Target, an N-acetylmuramoyl-L-alanine amidase from Lactobacillales (possibly a single domain): MQIGQQNIGGHWYLFSKYNGAMQTGFQNLAEYGQDKTVYYNKEGQMQYGQQAIGNHWYLFSKYNGAMQTGFQNLAEYGQNKVVYYNEKGQMQYGLTKVNQKTYYLDEVSGEVRKRSTSSRKSLVFIR

Starting design, a 65-residue minibinder: DPSAFTDEQRAYIRVYLRRFRRLGRAGASRARLRRAIIRILRNASNLGFSRAQLRAVRRELEREQ

Co-folded model of the target and the binder:
């Protein structure tokens, strides 16, 4: 019976400590001393990089699978854009307020197009 | 029959279509919808979609106009 975090055939899995059941979906690994949330697909394999889950885009570290939040430059994934992931890891679109600044995120791609430079000033286009 | 898509590619398409349909329901002009199609296809190309797969995605998006 496999339990806990296991690497099998080059893929990371998570098995229940109680009954060995393979875990899927989002999993917080704090009980293993790891301050991260990861995602296991239907086959139980930990996922990395850009992932579409449900109706949302997510980003998982290509190094350790950790779900990313905040502004992320996607150039290393072949996408020439900066996007924003909320606290749930979900890519955001449209007018989005972050730390008292308002950004315009493209309604389709999530790409940052504008940000507020200060209150009552015009939005500034970001490439 | 569209080119075979992987499960990951189908998930990508689902998210793109959802965003595209929302843009259309919000009253975006035909010109704005066309620019959105171009942007979606560029992103999909960067995710490794083949030319045949991109044609299928484009056809689906154009049907939504």
């Amino acid at each position: 019976m496999q339990i806990g975090q296991q690497n099998i055939g080059g893929h990371w899995y998570l098995f229940s400590k109680y009954n060995g059941a393979m875990q899927t979906g989002f999993q917080n690994l704090a009980e293993y001393g790891q301050d991260k949330t990861v995602y296991y697909n239907k086959e139980g394999q930990m996922q990395y990089g850009q992932q579409a889950i449900g109706n949302h885009w997510y980003l998982f570290s290509k190094y350790n699978g950790a779900m990313q939040t905040g502004f992320q430059n996607l150039a290393e994934y072949g996408q020439n854009k900066v996007v924003y992931y909320n606290e749930k890891g979900q890519m955001q679109y449209g007018l989005t307020k972050v730390n008292q600044k308002t950004y315009y995120l493209d309604e389709v791609s999530g790409e940052v197009r504008k940000r507020s430079t200060s209150s009552r000033k015009s939005l500034v286009f970001i490439r | 029959d569209p080119s075979a898509f992987t499960d990951e590619q189908r998930a990508y398409i689902r998210v793109y279509l959802r965003r595209f349909r929302r843009l259309g329901r919000a009253g975006a002009s035909r010109a704005r919808l066309r620019r959105a199609i171009i942007r979606i296809l560029r992103n999909a190309s960067n995710l490794g979609f083949s030319r045949a797969q991109l044609r299928a995605v484009r056809r689906e998006l154009e049907r939504e106009q």

The site combined strands and loops of the target. The binder's first helix lay against target Ala52, Asn55 and Trp57 and reached toward Glu107 and Val108. Its second helix also covered Val108 and Trp57 and met target Gln79 and Asp106. Every structure and binding outcome here came from prediction, and nothing was tested experimentally.

Each trial made two replacements in the parent sequence, the best design up to that point.

## Trial 1

The first trial paired p.Arg14Tyr with p.Arg19Met. Binder Arg14 had hydrogen-bonded to the target's Gly54 backbone, while Arg19 touched target Tyr93 and Val108 and held Glu107 through a salt bridge and a backbone hydrogen bond. The pair was predicted to be tolerated, scoring level with the parent sequence, which was retained. The binder docked differently, with neither new residue in steady contact, so the tie said little about their fit in the original pose.

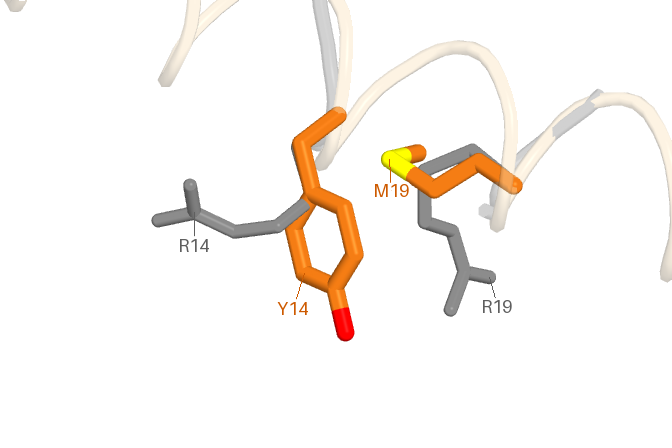
Positions of p.Arg14Tyr and p.Arg19Met, with no target residue near enough to draw; close-ups show old side chains in gray, new ones in orange and target residues in blue. Dashes in these pictures mark polar contacts in a single prediction; the text follows the consensus of the predictions, so the two can differ.

## Trial 2

Next, p.Arg19Ala removed the same link to target Glu107, and p.Asn43Asp altered a residue that rested on and hydrogen-bonded to target Gln79. The combination was predicted to be advantageous and became the parent sequence. Ala19 still touched target Val108, and Asp43 kept the Gln79 contacts while adding a salt bridge to target Lys81. Binder Val15 also reached target His56, and Asn46 hydrogen-bonded to Gln79. The new charge pair plausibly helped, although neither replacement was tested alone.

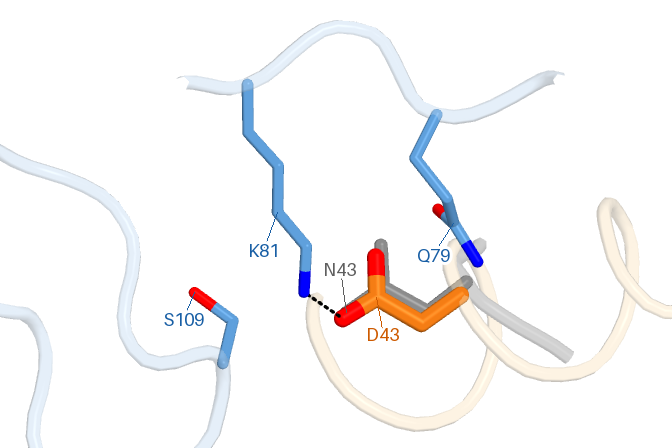
Binder p.Asn43Asp beside target Gln79, Lys81 and Ser109.

## Trial 3

Here p.Arg14Thr and p.Asp43Gln changed the residues engaging the target's Gly54 backbone and its Gln79 and Lys81, respectively. The variant scored far below the parent sequence, with no reliable binding pose. Threonine probably lacked the reach for Gly54, and neutral glutamine could not form the salt bridge.

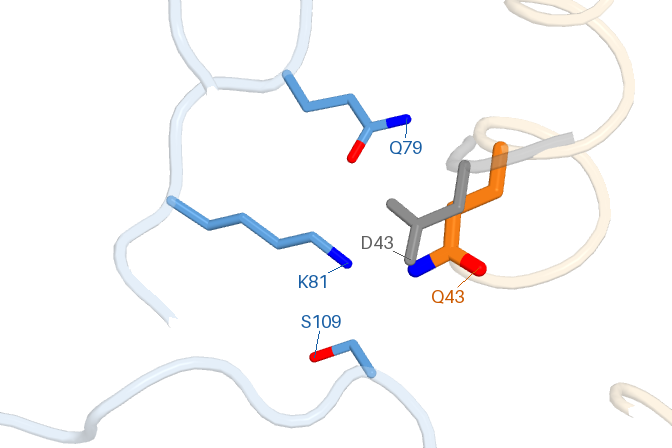
Binder p.Asp43Gln with target Gln79, Lys81 and Ser109.

## Trial 4

Binder Arg39 paired with target Asp106, close to the like-charged Arg113, and binder Ile40 lay against target Val108. Together, p.Arg39Gln and p.Ile40Thr were predicted to be severely damaging. No dependable pose emerged, perhaps because a charge pair was lost just as the cover over Val108 became smaller and more polar.

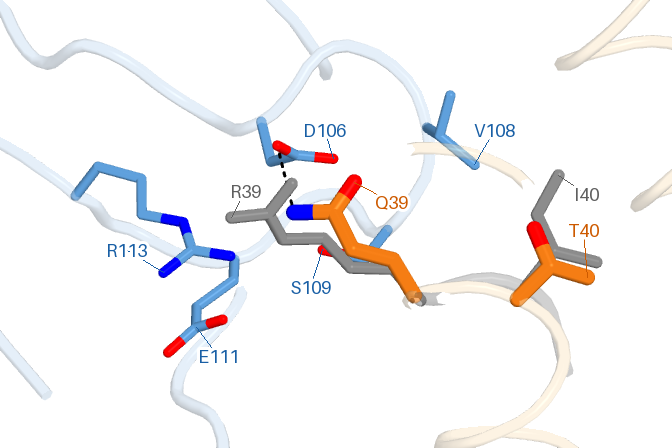
Binder p.Arg39Gln and p.Ile40Thr near target Asp106, Val108 and Arg113.

## Trial 5

This trial combined p.Arg14Val, at the contact with target Gly54, and p.Arg22Leu, at a residue that only grazed target Tyr93 and Glu107. It scored below the parent sequence. The binder shifted pose, and neither new side chain held a steady contact. Valine cannot donate a side-chain hydrogen bond, which may have contributed.

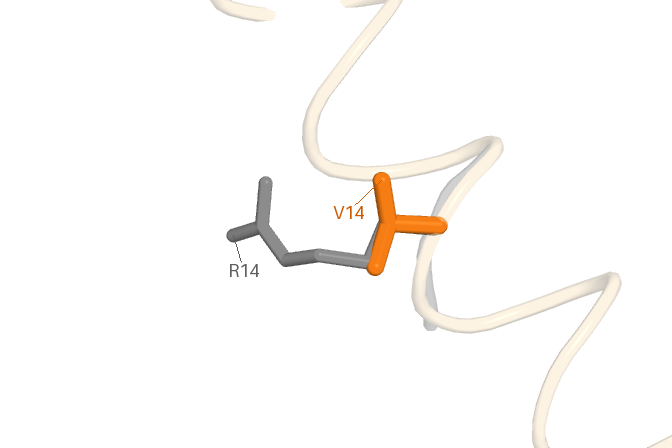
Positions of p.Arg14Val and p.Arg22Leu's partner site aside, the close-up shows binder Val14 with no target residue near enough to draw.

## Trial 6

The replacements p.Arg18Ala and p.Leu23Ser shortened side chains that leaned on target Asn55 and Glu107, respectively. The predicted effect was strongly damaging, and the binder could not be placed with confidence. Trimming both probably removed useful contact surface along the first helix.

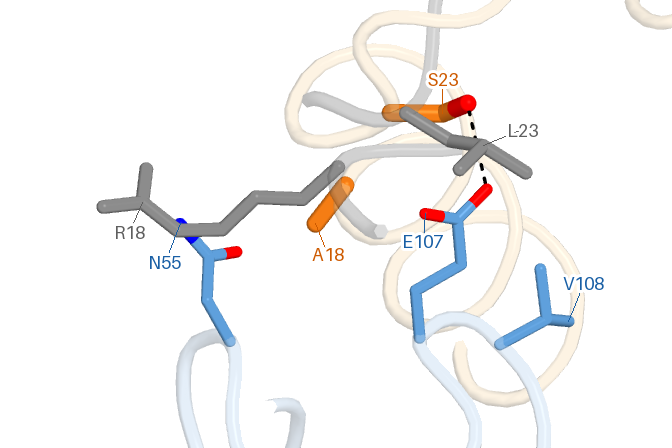
Binder p.Arg18Ala and p.Leu23Ser with target Asn55, Glu107 and Val108.

## Trial 7

Binder Tyr12 covered target Ala52 and Trp57, and binder Tyr16 also met Trp57. With p.Tyr12Glu and p.Tyr16Phe, the design scored far below the parent sequence and had no trustworthy pose. Phenylalanine preserved the ring, so the likelier problem was a negative charge against this largely nonpolar patch.

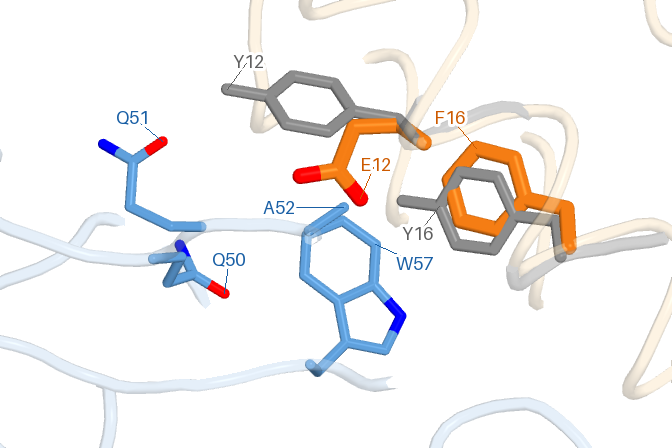
Binder p.Tyr12Glu and p.Tyr16Phe beside target Gln50, Ala52 and Trp57.

## Trial 8

In the second helix, p.Arg32Lys replaced a hydrogen-bond partner of target Tyr104, and p.Arg42Tyr a salt-bridge partner of target Glu111. These were predicted to be tolerated, and the parent sequence stayed. Lys32 paired with target Glu107, while Tyr42 made no lasting contact. Binder Arg39 traded target Asp106 for Ser109, and Asn46 lost its hydrogen bond to target Gln79. Gains and losses may have balanced.

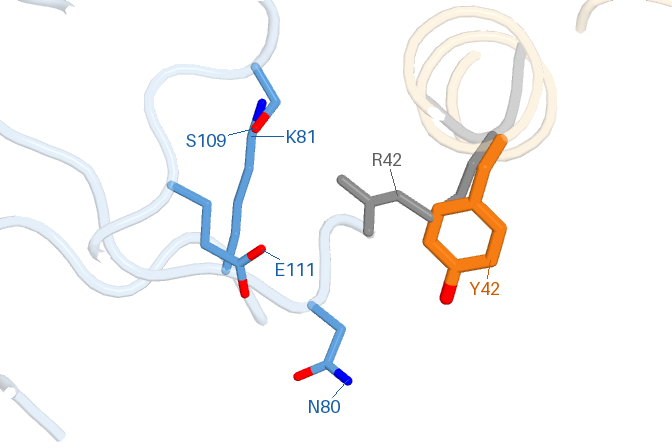
Binder p.Arg42Tyr near target Lys81, Ser109 and Glu111.

## Trial 9

Binder Glu8 only brushed target Gln51, whereas Arg14 bonded to the target's Gly54 backbone. Introducing p.Glu8Ala and p.Arg14Leu was predicted to be highly damaging, leaving no credible pose. Because Glu8 contacted so little, the lost Gly54 hydrogen bond was the more plausible cause.

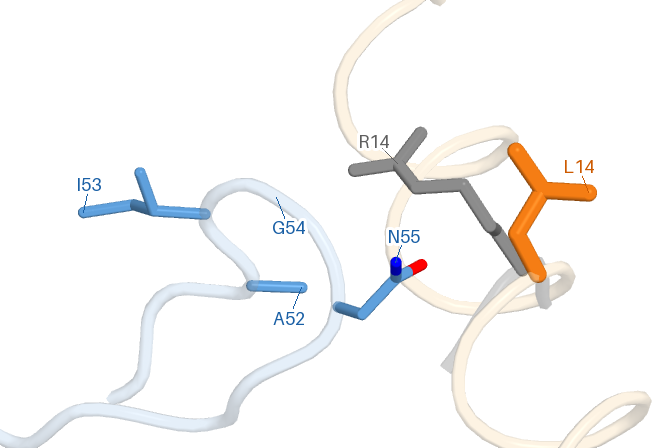
Binder p.Arg14Leu beside target Ile53, Gly54 and Asn55.

## Trial 10

The arginines contacting target Tyr104 and Glu111 were changed again, through p.Arg32Asn and p.Arg42Phe. This variant fell far below the parent sequence, and its placement was uncertain. Unlike the lysine in trial 8, asparagine offered no charge for target Glu107, so there may have been nothing to offset the lost contacts.

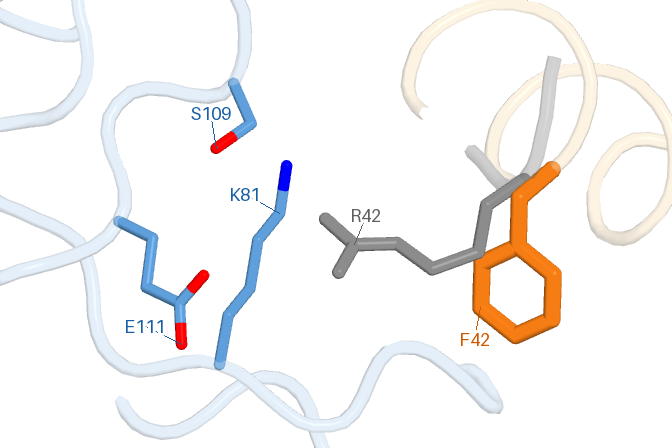
Binder p.Arg42Phe with target Lys81, Ser109 and Glu111.

## Trial 11

Here p.Ala36Arg enlarged a residue facing target Val108, and p.Arg42Tyr removed the salt bridge to target Glu111. The pair was predicted to be severely damaging and gave no reliable pose. Since Tyr42 had been tolerated in trial 8, suspicion fell on Arg36, probably too bulky and charged for the space beside Val108.

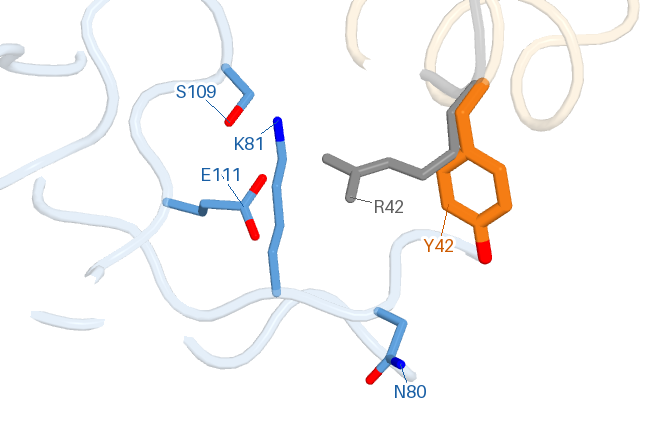
Binder p.Arg42Tyr shown with target Asn80, Lys81 and Glu111.

## Trial 12

The replacements p.Tyr16Phe and p.Arg18Asn altered the residues resting on target Trp57 and Asn55. The variant scored above the parent sequence and took its place. Both contacts persisted, and binder Val15 additionally reached target Ala52, although Asn46 lost its hydrogen bond to target Gln79. The first helix may have seated more closely. The result also showed that Phe16 could be accommodated, pointing further to Glu12 in trial 7.

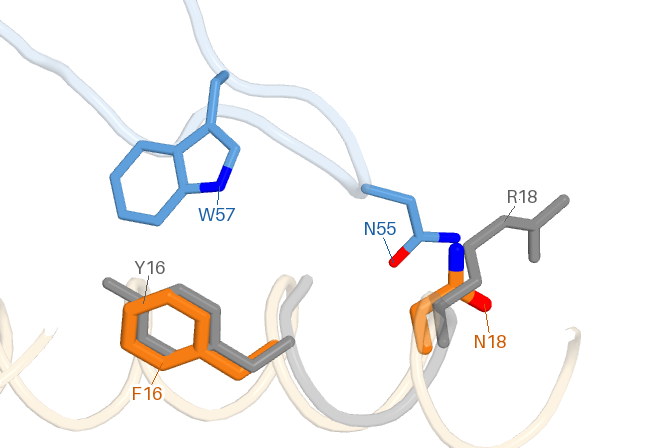
Binder p.Tyr16Phe and p.Arg18Asn against target Trp57 and Asn55.

## Trial 13

Binder Val15 now sat among target Ala52, Asn55, His56 and Trp57, and Arg42 still paired with target Glu111. Combining p.Val15Ala with p.Arg42Gln was predicted to be very damaging, and no convincing pose remained. The Glu111 bridge had been dispensable once, so a gap left by shrinking Val15 seemed the stronger explanation.

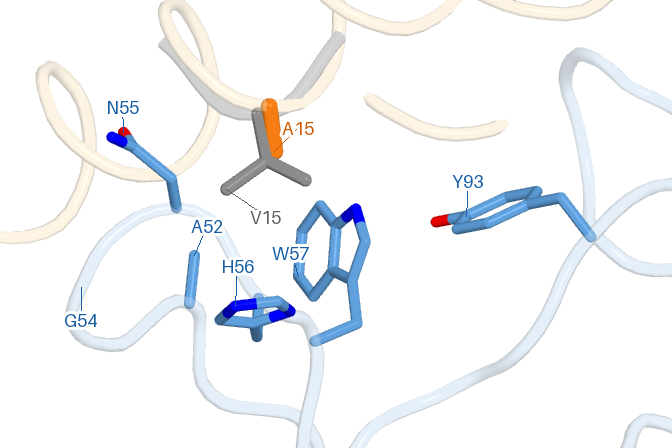
Binder p.Val15Ala amid target Ala52, Asn55, His56 and Trp57.

## Trial 14

This trial joined p.Tyr12Gln, over target Ala52 and Trp57, with p.Ala26Ser, at a position without steady target contact. It was predicted to be advantageous, and both replacements entered the parent sequence. Gln12 kept both contacts, Ser26 made none, and binder Asn46 regained its hydrogen bond to target Gln79. Position 12 apparently accepted a neutral amide in place of a ring, but the contacts did not clearly explain the gain.

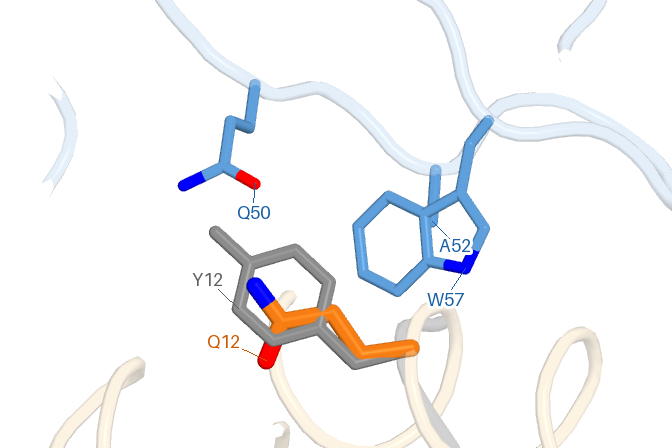
Binder p.Tyr12Gln with target Gln50, Ala52 and Trp57.

## Trial 15

Next came p.Glu8Lys, at the marginal contact with target Gln51, and p.Ala44Leu, at a residue with no stable target partner. The design scored far below the parent sequence. It adopted another pose, in which neither new residue steadily touched the target. Leucine might have crowded the binder's own helices, though the contacts left the cause open.

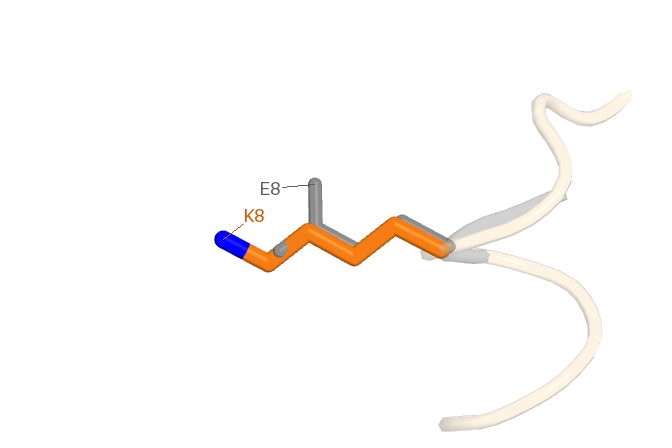
Binder p.Glu8Lys, with no target residue near enough to draw.

## Trial 16

With p.Glu8His and p.Phe16Val, the residue skimming target Gln51 and the ring against target Trp57 were both replaced. The prediction was strongly damaging, with no well-defined pose. Valine probably could not cover the tryptophan as tyrosine and phenylalanine had, although His8 may have contributed.

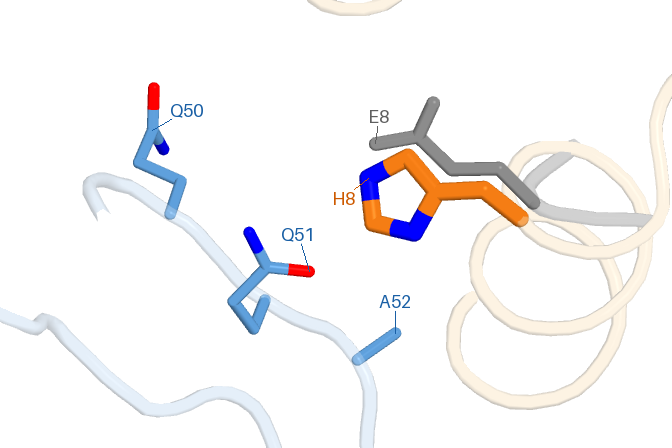
Binder p.Glu8His near target Gln50, Gln51 and Ala52.

## Trial 17

Binder Ser3 lay in a loop without steady target contact, while Asp43 engaged target Gln79 and Lys81. The variant carrying p.Ser3Ala and p.Asp43Ser scored far below the parent sequence and could not be docked reliably. Short, uncharged serine was the likelier culprit, giving up the salt bridge and perhaps some contact with Gln79.

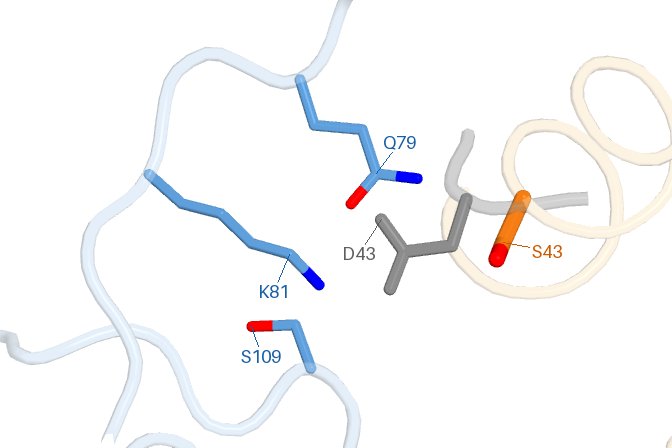
Binder p.Asp43Ser beside target Gln79, Lys81 and Ser109.

## Trial 18

Here p.Asp7Glu changed a residue with no steady target contact, and p.Arg39Val one that paired with target Asp106 near Arg113. The pair was predicted to be tolerated, leaving the parent sequence in place. Glu7 remained unengaged and Val39 settled against target Val108. Binder Arg32 took over the Asp106 salt bridge, while Arg42 approached the like-charged target Lys81. Arg39 thus appeared replaceable, which shifted suspicion in trial 4 toward Thr40.

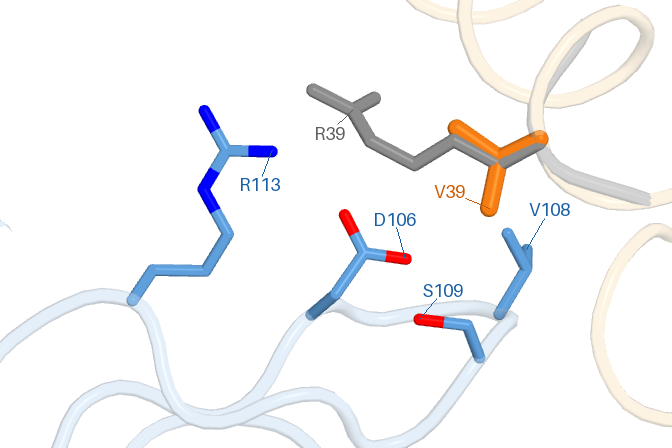
Binder p.Arg39Val with target Asp106, Val108 and Arg113.

## Trial 19

The replacements p.Arg14Ala and p.Asp43Ser cut back the side chains meeting target Gly54 and target Gln79 and Lys81, respectively. They were predicted to be severely damaging, with no dependable pose. Polar contacts on both helices were presumably lost, but Ser43 had also featured in the large drop of trial 17, so Ala14's share was unclear.

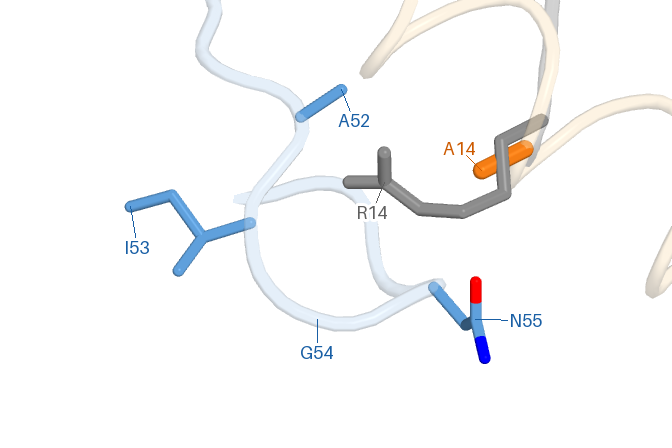
Binder p.Arg14Ala near target Ala52, Gly54 and Asn55.

## The resulting design

The best design overall came from trial 14: DPSAFTDEQRAQIRVFLNAFRRLGRSGASRARLRRAIIRILRDASNLGFSRAQLRAVRRELEREQ

It carried p.Tyr12Gln, p.Tyr16Phe, p.Arg18Asn, p.Arg19Ala, p.Ala26Ser and p.Asn43Asp. It scored far above the starting design, and its interface was predicted with confidence.

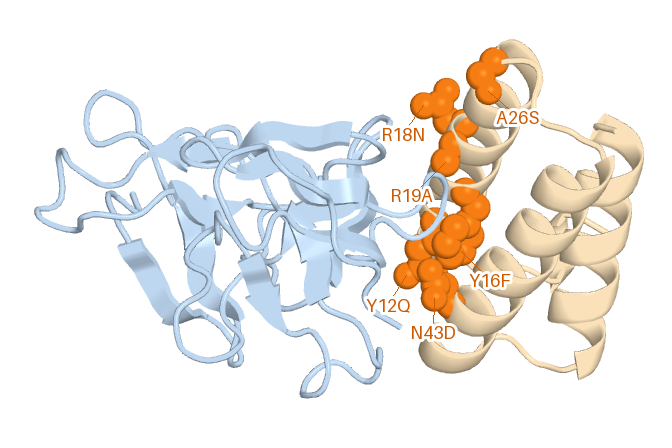
The final complex, with the target in pale blue, the binder in pale orange and side chains that differ from the start as orange spheres.

## What the predictions favored

Because replacements came in pairs, these preferences were inferences. Around target Ala52 and Trp57, the predictions favored a snug, uncharged surface: valine at binder position 15, an aromatic ring at 16 and a neutral residue such as glutamine at 12, with Leu47 also meeting Trp57. Asparagine at 18 sufficed against target Asn55. Target Val108 was best covered by small residues at binder positions 19 and 36 and hydrophobic isoleucine at 40, with Leu23 alongside on target Glu107.

The favored polar contacts were binder Arg14 to the target's Gly54 backbone and binder Asp43 to target Gln79 and Lys81. The salt bridges from binder positions 39 and 42 looked exchangeable when another charge pair formed instead. The predictions argued against a negative charge at binder position 12, smaller side chains at 15 or 16, bulk at 36, a polar residue at 40, serine or glutamine at 43, and aliphatic residues or threonine at 14.